# Nanobody design review: gamma-butyrobetaine hydroxylase-like N-terminal domain-containing protein

Target sequence: MKPTDIQIIGEEMAIKWDNGDESFVRLAKLRKACPCAGCKGEMDVMGNLYKGPDRPYKLSSFRIRTIKYVGGYAIQPTWEDDHSSGLFAFDYLRAVADSPGDE

Starting nanobody, numbered sequentially along the chain: DVQLVESGGGLVQPGGSLRLSCAASGRTSGIHPMGWFRQAPGKEREFIGAIYWYGGDTYYALSEKGRFTISRDNSKNTLYLQMNSLRPEDTAVYYCAAIGIGSKKYSKYKYWGQGTLVTVSS

Modelled complex:
């Protein structure tokens, strides 16, 4: 499953998929789900996930400057705070868009 | 939501090996960080280890002594626990679990399987 169109509309990313589905995901949610080594978090002694405040977010952290398609399998956003190390594979991108965004 | 079903438990002799499987299903099942836990009769549930969904990095409980290996087959959406050099004290119900993905700083295991029994005895 691949995106056929990606648009930034206000504070959300709108994604059209090649199967006809559409997804909307808040940019802040997407940024906080960044899969890069620095963002994925560390597990505590009980195996719970702690992402900590190792990198404070700014308003610019939640705005996308550009999006690069990578290898036909992922997108790589460059955020306005210059963060660009996250590769969102299309299956992960879809799952983040579909997941509950609370807490 | 994610549904998890463990399998592969059974009776095994001391010193033996066993591989447990955890089949994950549901709309987002293939991308959650996942882990293994066990609970022996009369004891609290014990964390064994976990695997990050992206990159496949593993994290084992500090008490783990290298007999267990966690792996994941994304094409089958299945988590594995390879257990070697089994001892009677490894007798327990083994559970797989998954952490919810999202924006929280601190995330706990949200989805749990029903468990599979492993009995290690002669």
């Amino acid at each position: 499953m691949k995106p056929t169109d990606i648009q930034i509309i206000g504070e959300e990313m709108a994604i059209k998929w090649d199967n006809g589905d559409e997804s909307f995901v808040r940019l802040a949610k997407l940024r906080k789900a960044c899969p890069c080594a620095g963002c994925k978090g560390e597990m505590d002694v009980m195996g719970n996930l702690y992402k900590g405040p190792d990198r404070p977010y700014k308003l610019s952290s939640f705005r996308i400057r550009t999006i690069k398609y990578v290898g036909g399998y992922a997108i790589q956003p460059t955020w306005e705070d210059d963060h660009s190390s996250g590769l969102f594979a299309f299956d992960y991108l879809r799952a983040v868009a579909d997941s509950p965004g609370d807490e | 939501d994610v549904q998890l079903v463990e399998s592969g438990g059974g009776l095994v002799q001391p010193g033996g090996s066993l591989r447990l499987s955890c089949a994950a299903s549901g709309r987002t099942s293939g991308i959650h960080p996942m882990g293994w836990f066990r609970q022996a009769p009369g004891k609290e549930r014990e964390f064994i280890g976990a695997i990050y969904w992206y990159g496949g990095d593993t994290y084992y409980a500090l008490s783990e002594k290298g007999r267990f290996t966690i792996s994941r087959d994304n094409s089958k959406n299945t988590l594995y626990l390879q257990m070697n050099s089994l001892r009677p004290e490894d007798t327990a119900v083994y559970y797989c679990a998954a952490i919810g993905i999202g924006s929280k700083k601190y995330s706990k295991y949200k989805y749990w399987g029903q468990g599979t029994l492993v009995t290690v005895s002669s």

All structures here are modelled, and every effect on binding is predicted from them rather than measured.

1. Mutating binder tyrosine 106 to serine in CDR3 is predicted to disfavor complex formation relative to the starting design, which remains the reference. The tyrosine hydrogen-bonds to target Asp44 and Asn48 and lies against target Asn48 and Tyr50. The candidate has no reliable pose, but serine is probably too short to do the same work.

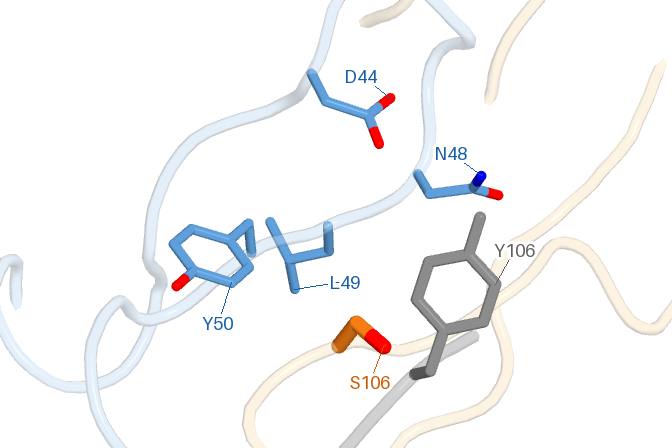
Tyrosine 106 to serine, with the old side chain gray, the new one orange, and target Asp44, Asn48, Leu49 and Tyr50 blue. Only one of the repeated predictions is pictured each time, with dashes for its possible hydrogen bonds; some don't hold up in repeat predictions, and the text doesn't count them.

2. With binder arginine 27 to lysine in CDR1, predicted binding comes out about equal to the reference. A salt bridge with target Asp98 fades to a glancing contact, which suggests that the bridge contributes little. Arg27 stays.

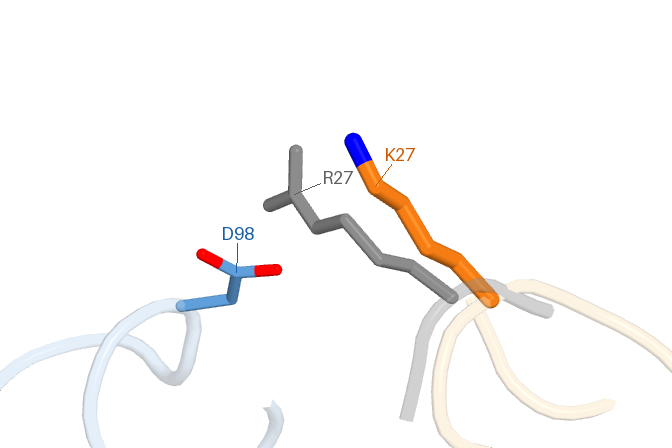
Arginine 27 to lysine, beside target Asp98.

3. I'd call binder histidine 32 to leucine, tyrosine 52 to phenylalanine and lysine 105 to methionine, taken together, a predicted loser for binding. In the reference, His32 has no steady contact, Tyr52 hydrogen-bonds to the backbone of target Gly41, and Lys105 pairs backbones with target Lys51. Phenylalanine lacks the hydroxyl for the Gly41 bond, but the uncertain pose leaves the cause open. The set is dropped.

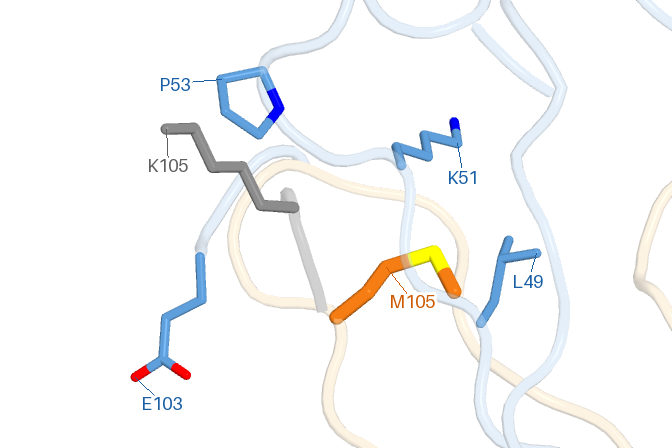
Lysine 105 to methionine, overlaid on the reference pose near target Leu49, Lys51, Pro53 and Glu103.

4. Combining binder tyrosine 52 to phenylalanine, lysine 105 to methionine and serine 107 to valine is expected to disfavor complex formation. Ser107 hydrogen-bonds to target Leu49 through the main chain, as valine could in principle also do. The candidate cannot be placed reliably, so contacts do not explain the decline, and the reference stands.

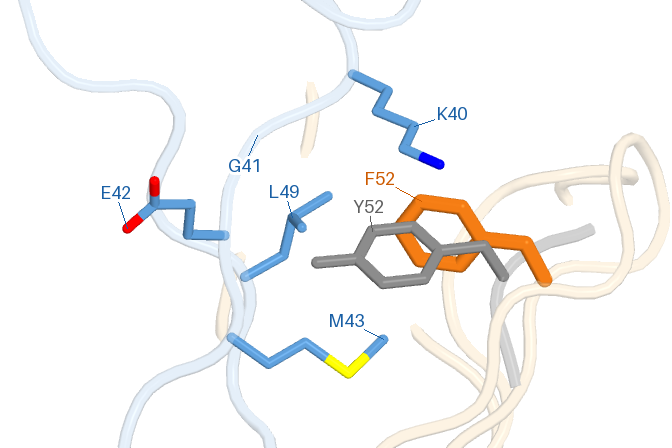
Tyrosine 52 to phenylalanine, overlaid on the reference pose near target Lys40, Gly41, Met43 and Leu49.

5. With binder isoleucine 99 to threonine in CDR3, computed binding comes out weaker than for the reference. Ile99 rests against target Leu49, and a smaller, more polar side chain plausibly suits that hydrocarbon neighbor less well, although the new pose is uncertain. Ile99 stays.

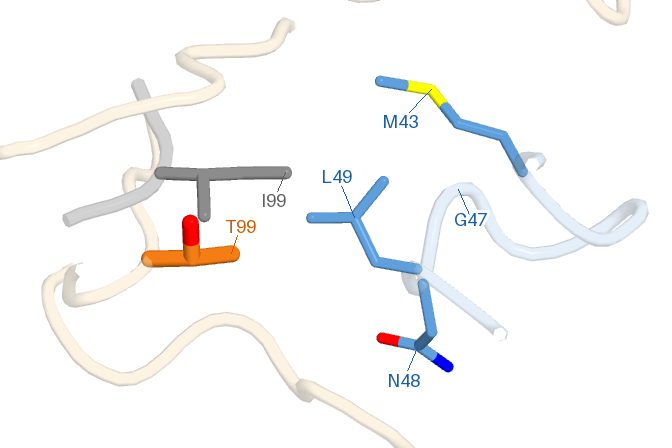
Isoleucine 99 to threonine, with target Met43, Gly47, Asn48 and Leu49.

6. I'd call binder isoleucine 101 to leucine neutral for predicted binding. This CDR3 isoleucine touches target Ala95 and Ser99, whereas leucine only brushes target Glu103. Elsewhere, binder Tyr52 gains contact with target Gly41, and binder Lys104 loses contact with target Glu103. These shifts may offset one another, and the mutation is not kept.

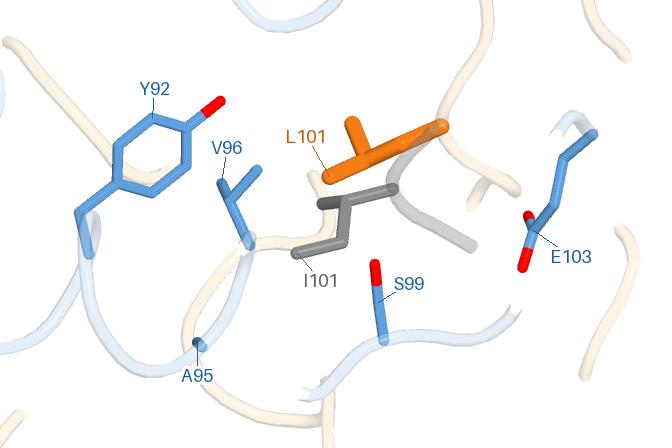
Isoleucine 101 to leucine, with target Tyr92, Ala95, Val96, Ser99 and Glu103.

7. Combining binder proline 33 to valine, tyrosine 52 to phenylalanine and lysine 105 to methionine is predicted to strongly favor complex formation, and this candidate becomes the reference. In CDR1, Val33 settles against target Met43, which proline only grazes. In CDR2, Phe52 gives up the hydrogen bond to target Gly41 but keeps target Lys40 and Met43 and adds Leu49. In CDR3, Met105 retains the backbone bond to target Lys51 and adds contact with target Tyr50, Gly52 and Pro53. Binder Tyr54 also gains target Asp91 and Ala95, while binder Arg27 loses its salt bridge and binder Ile31 leaves target Tyr92 and Ala95. Phe52 and Met105 also occur in candidates 3 and 4, so the gain appears to depend on Val33, perhaps through better nonpolar packing around target Met43.

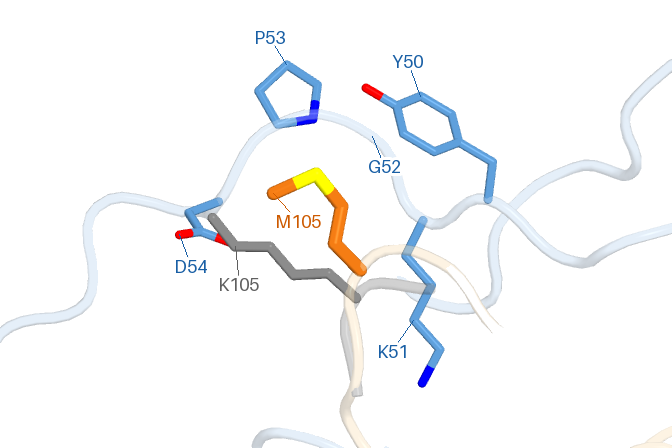
Lysine 105 to methionine, with target Tyr50, Lys51, Gly52 and Pro53.

8. With binder histidine 32 to leucine in CDR1, predicted binding comes out stronger than for the reference, and the mutation is carried forward. Both side chains only skim target Leu49 and Tyr92, and binder Tyr106 loses some packing against target Asp44, so the contacts do not explain the gain. This new reference differs from candidate 3 only by binder Val33, which isolates the valine's benefit in this background.

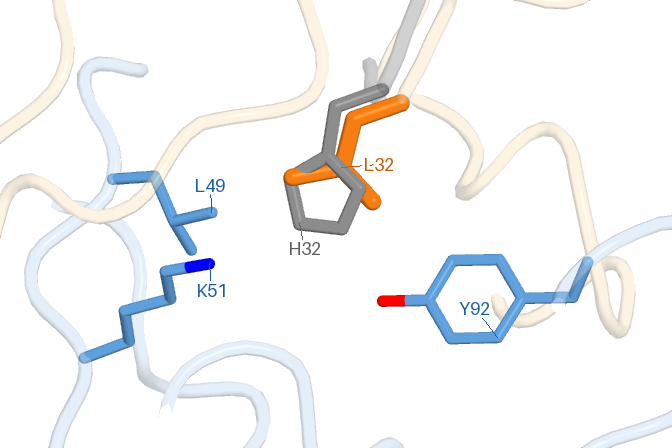
Histidine 32 to leucine, with target Leu49, Lys51 and Tyr92.

9. I'd call binder tyrosine 59 to phenylalanine in CDR2 neutral for modelled binding. The ring still lies against target Met43, but the hydrogen bond to that residue's backbone disappears. The hydroxyl therefore seems dispensable, though the reference keeps it.

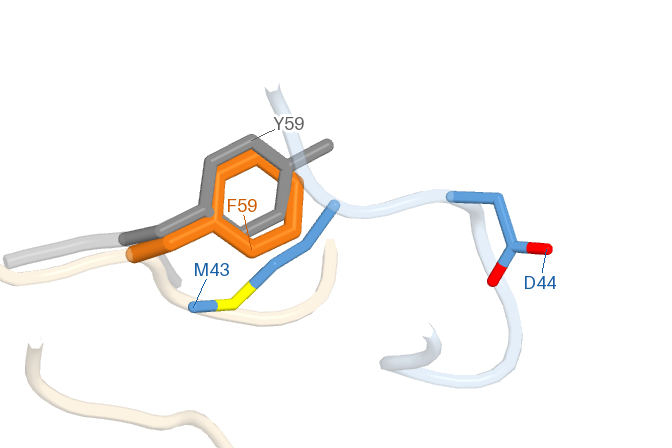
Tyrosine 59 to phenylalanine, beside target Met43 and Asp44.

10. Combining binder tyrosine 54 to histidine, aspartate 57 to phenylalanine and serine 107 to leucine is predicted to strongly disfavor complex formation. In CDR2, Tyr54 spans the target's helical Asp91, Tyr92 and Ala95, while the smaller histidine reaches only Tyr92. Phe57 touches target Lys40 but cannot replace aspartate's salt bridge to it. Leu107 keeps the backbone bond to target Leu49 and adds packing there and at target Lys51. The CDR2 losses are plausible causes, though neither is isolated, and the set is dropped.

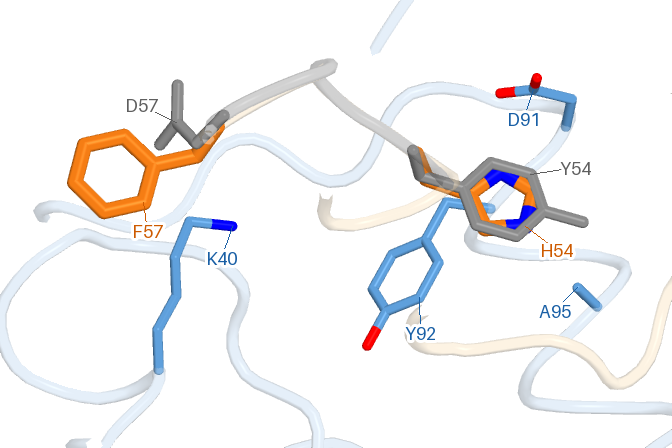
Tyrosine 54 to histidine and aspartate 57 to phenylalanine, with target Lys40, Asp91, Tyr92 and Ala95.

11. With binder tyrosine 109 to isoleucine, computed binding comes out far weaker than for the reference. This CDR3 tyrosine covers target Gly47 and Asn48, hydrogen-bonds to the former's backbone and bonds to the latter through its own main chain. No dependable pose emerges, but isoleucine has neither the flat ring nor the hydroxyl that probably suit the exposed backbone at a glycine. Tyr109 stays.

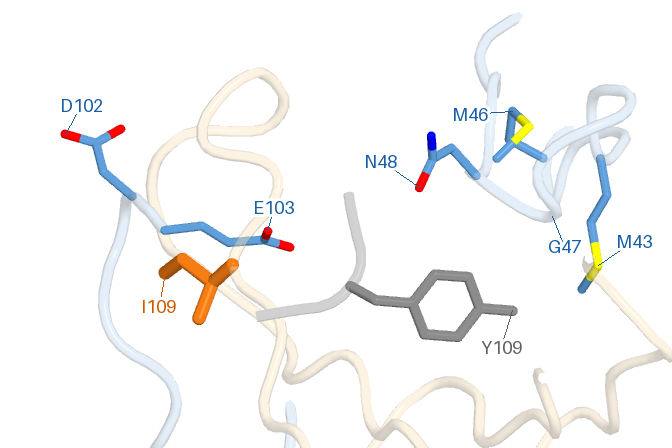
Tyrosine 109 to isoleucine, overlaid on the reference pose near target Met43, Met46, Gly47 and Asn48.

12. I'd call the combination of binder leucine 32 to glycine, isoleucine 101 to methionine and tyrosine 106 to histidine a predicted loser for binding. Gly32 has no lasting contact, and Met101 holds target Tyr92, Ala95 and Val96 but loses Ser99. His106 keeps target Tyr50 without the hydrogen bonds to target Asp44 and Asn48. Binder Tyr109 also lets go of target Asn48, although binder Ile99 gains contact there. The thinner polar network may be responsible, but the effects cannot be separated, and the reference stands.

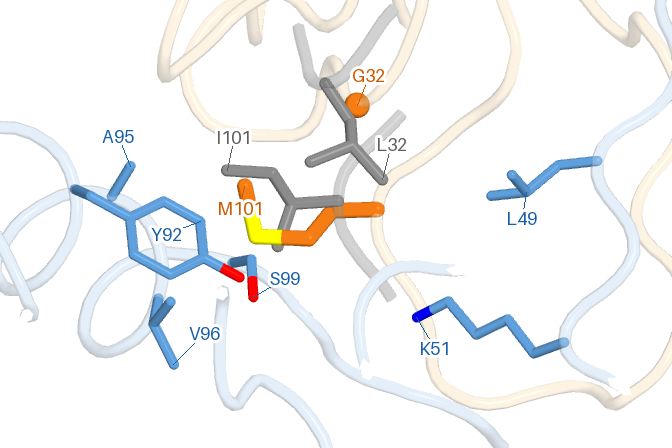
Isoleucine 101 to methionine and leucine 32 to glycine, with target Leu49, Tyr92, Ala95, Val96 and Ser99.

13. Mutating binder serine 29 to threonine is expected to leave complex formation essentially unaffected. Either CDR1 residue makes only marginal contact with target Ala95, so the added methyl group apparently finds little to engage. Ser29 stays.

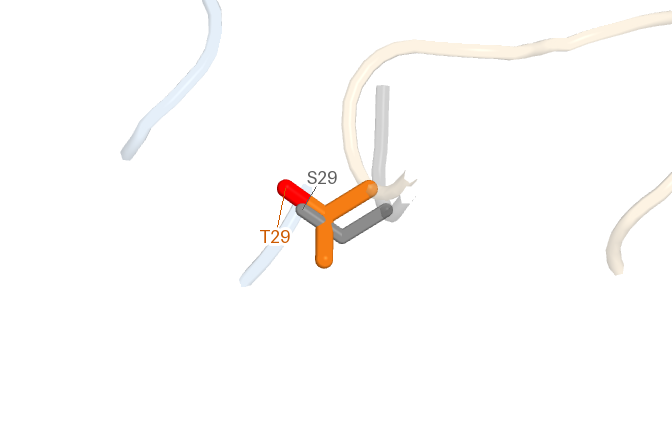
Serine 29 to threonine, with no target residue near enough to be drawn.

14. With binder arginine 27 to leucine, predicted binding comes out about equal to the reference, which is retained. Arginine now only grazes target Asp98, and leucine makes no consistent contact, while the backbone of binder Lys104 gains a hydrogen bond to target Asp102. As in candidate 2, position 27 looks peripheral.

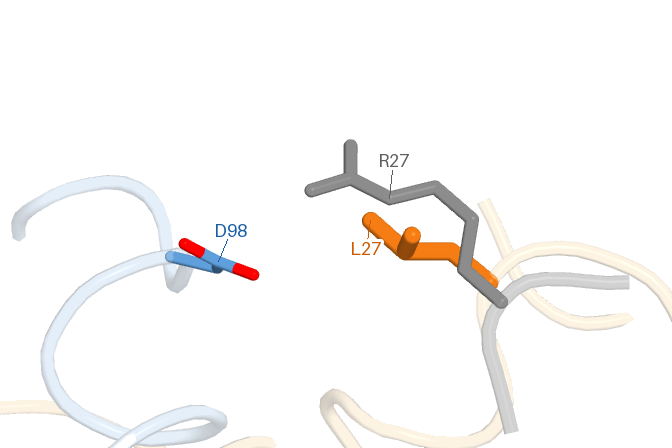
Arginine 27 to leucine, beside target Asp98.

15. I'd call binder isoleucine 99 to arginine, tyrosine 106 to glutamate and serine 107 to tyrosine, taken together, a heavy loser for predicted binding. With no trustworthy pose, any explanation is tentative. Arginine brings bulk and charge near target Leu49, glutamate replaces a ring with a negative charge near target Asp44, and tyrosine might crowd the backbone pairing with target Leu49. None is kept.

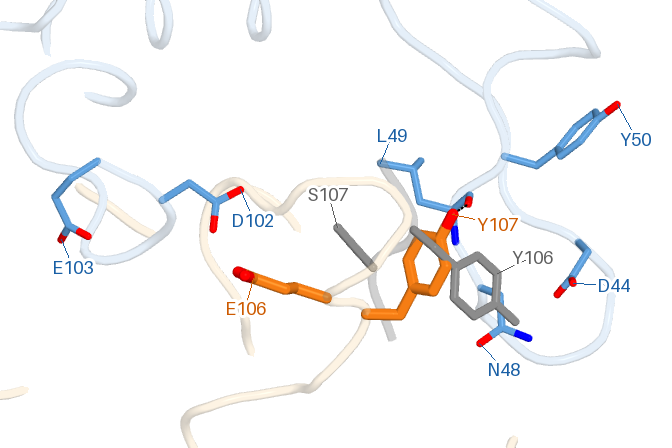
Serine 107 to tyrosine and tyrosine 106 to glutamate, with target Asp44, Asn48, Leu49 and Tyr50.

16. Mutating binder lysine 108 to histidine in CDR3 is predicted to leave complex formation about unchanged. Both residues lean on target Asn48, suggesting that a full positive charge is unnecessary here. Binder Tyr109 loses its packing against that asparagine at no evident cost. Lys108 stays.

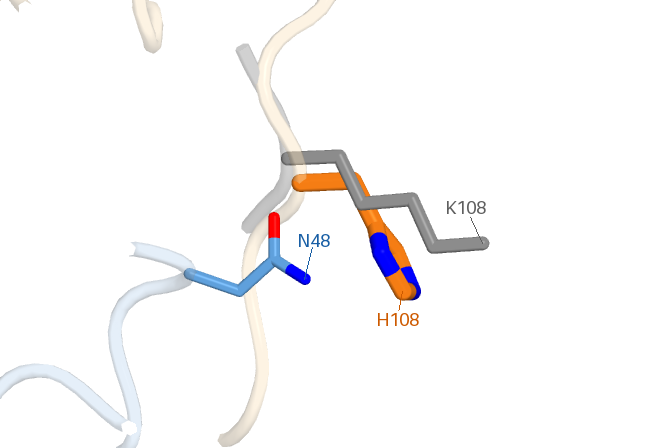
Lysine 108 to histidine, beside target Asn48.

17. With binder isoleucine 101 to valine, glycine 102 to serine and tyrosine 106 to isoleucine, modelled binding comes out far weaker than for the reference. The shorter Val101 loses target Tyr92, Ala95 and Val96 and scarcely reaches Ser99. Ile106 retains target Tyr50 but not the bonds to target Asp44 and Asn48, and binder Tyr109 again releases Asn48. A new backbone hydrogen bond from binder Ser102 to target Lys51 apparently cannot compensate, and the set is dropped.

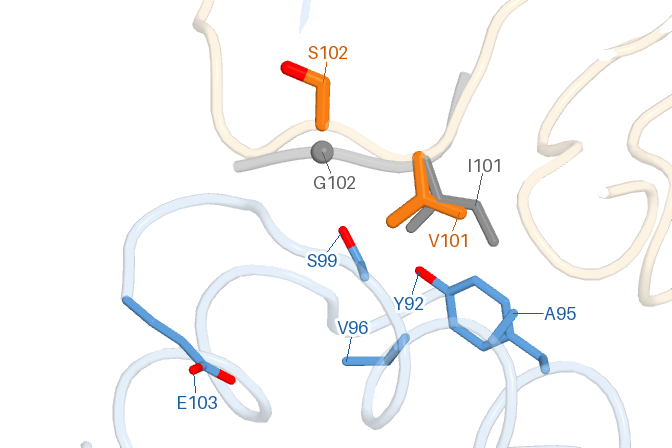
Isoleucine 101 to valine and glycine 102 to serine, with target Tyr92, Ala95, Val96 and Ser99.

18. I'd call binder tyrosine 59 to histidine neutral for predicted binding. Like phenylalanine, histidine stays against target Met43 without the hydrogen bond to its backbone, so a ring seems to be enough. The reference is unchanged.

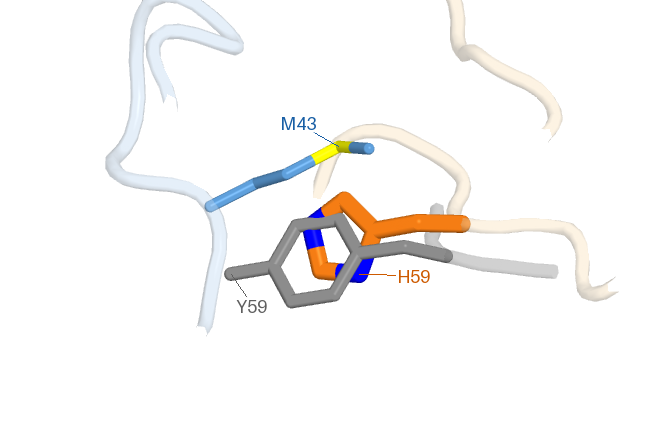
Tyrosine 59 to histidine, beside target Met43.

The best design overall is candidate 8, which carries binder histidine 32 to leucine, proline 33 to valine, tyrosine 52 to phenylalanine and lysine 105 to methionine. Its interface is modelled with confidence, and it is predicted to bind far better than the starting design.

Final sequence: DVQLVESGGGLVQPGGSLRLSCAASGRTSGILVMGWFRQAPGKEREFIGAIFWYGGDTYYALSEKGRFTISRDNSKNTLYLQMNSLRPEDTAVYYCAAIGIGSKMYSKYKYWGQGTLVTVSS

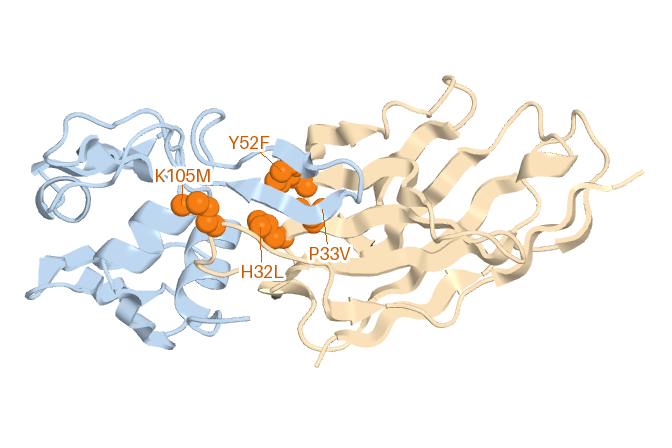
The whole final complex, with the target pale blue, the binder pale orange and the side chains that differ from the start as orange spheres.

The predictions favor a binder that meets target Met43 and Leu49 with nonpolar side chains: Val33 alongside Phe52, with Leu32 and Ile99 nearby. Binder Phe52 and Met105 appear in improved candidates only together with Val33, so the three are best kept as a set. Along the target's strands, the models favor binder Tyr106 and Tyr109, whose rings and hydrogen bonds engage target Asp44, Gly47, Asn48 and Tyr50, while binder positions 105 and 107 pair backbones with target Lys51 and Leu49. They also favor a large aromatic at binder position 54 and a bulky aliphatic at 101 against the target helix around Tyr92 and Ala95, plus binder Asp57 opposite target Lys40, although these preferences rest mainly on combined mutations.

Binder positions 27, 29, 59 and 108 tolerate the substitutions tried, without predicted gain. The predictions argue against replacing binder Tyr106 or Tyr109, putting a polar or charged residue at 99 and, less certainly, shrinking 54 or 101 or removing the negative charge at 57.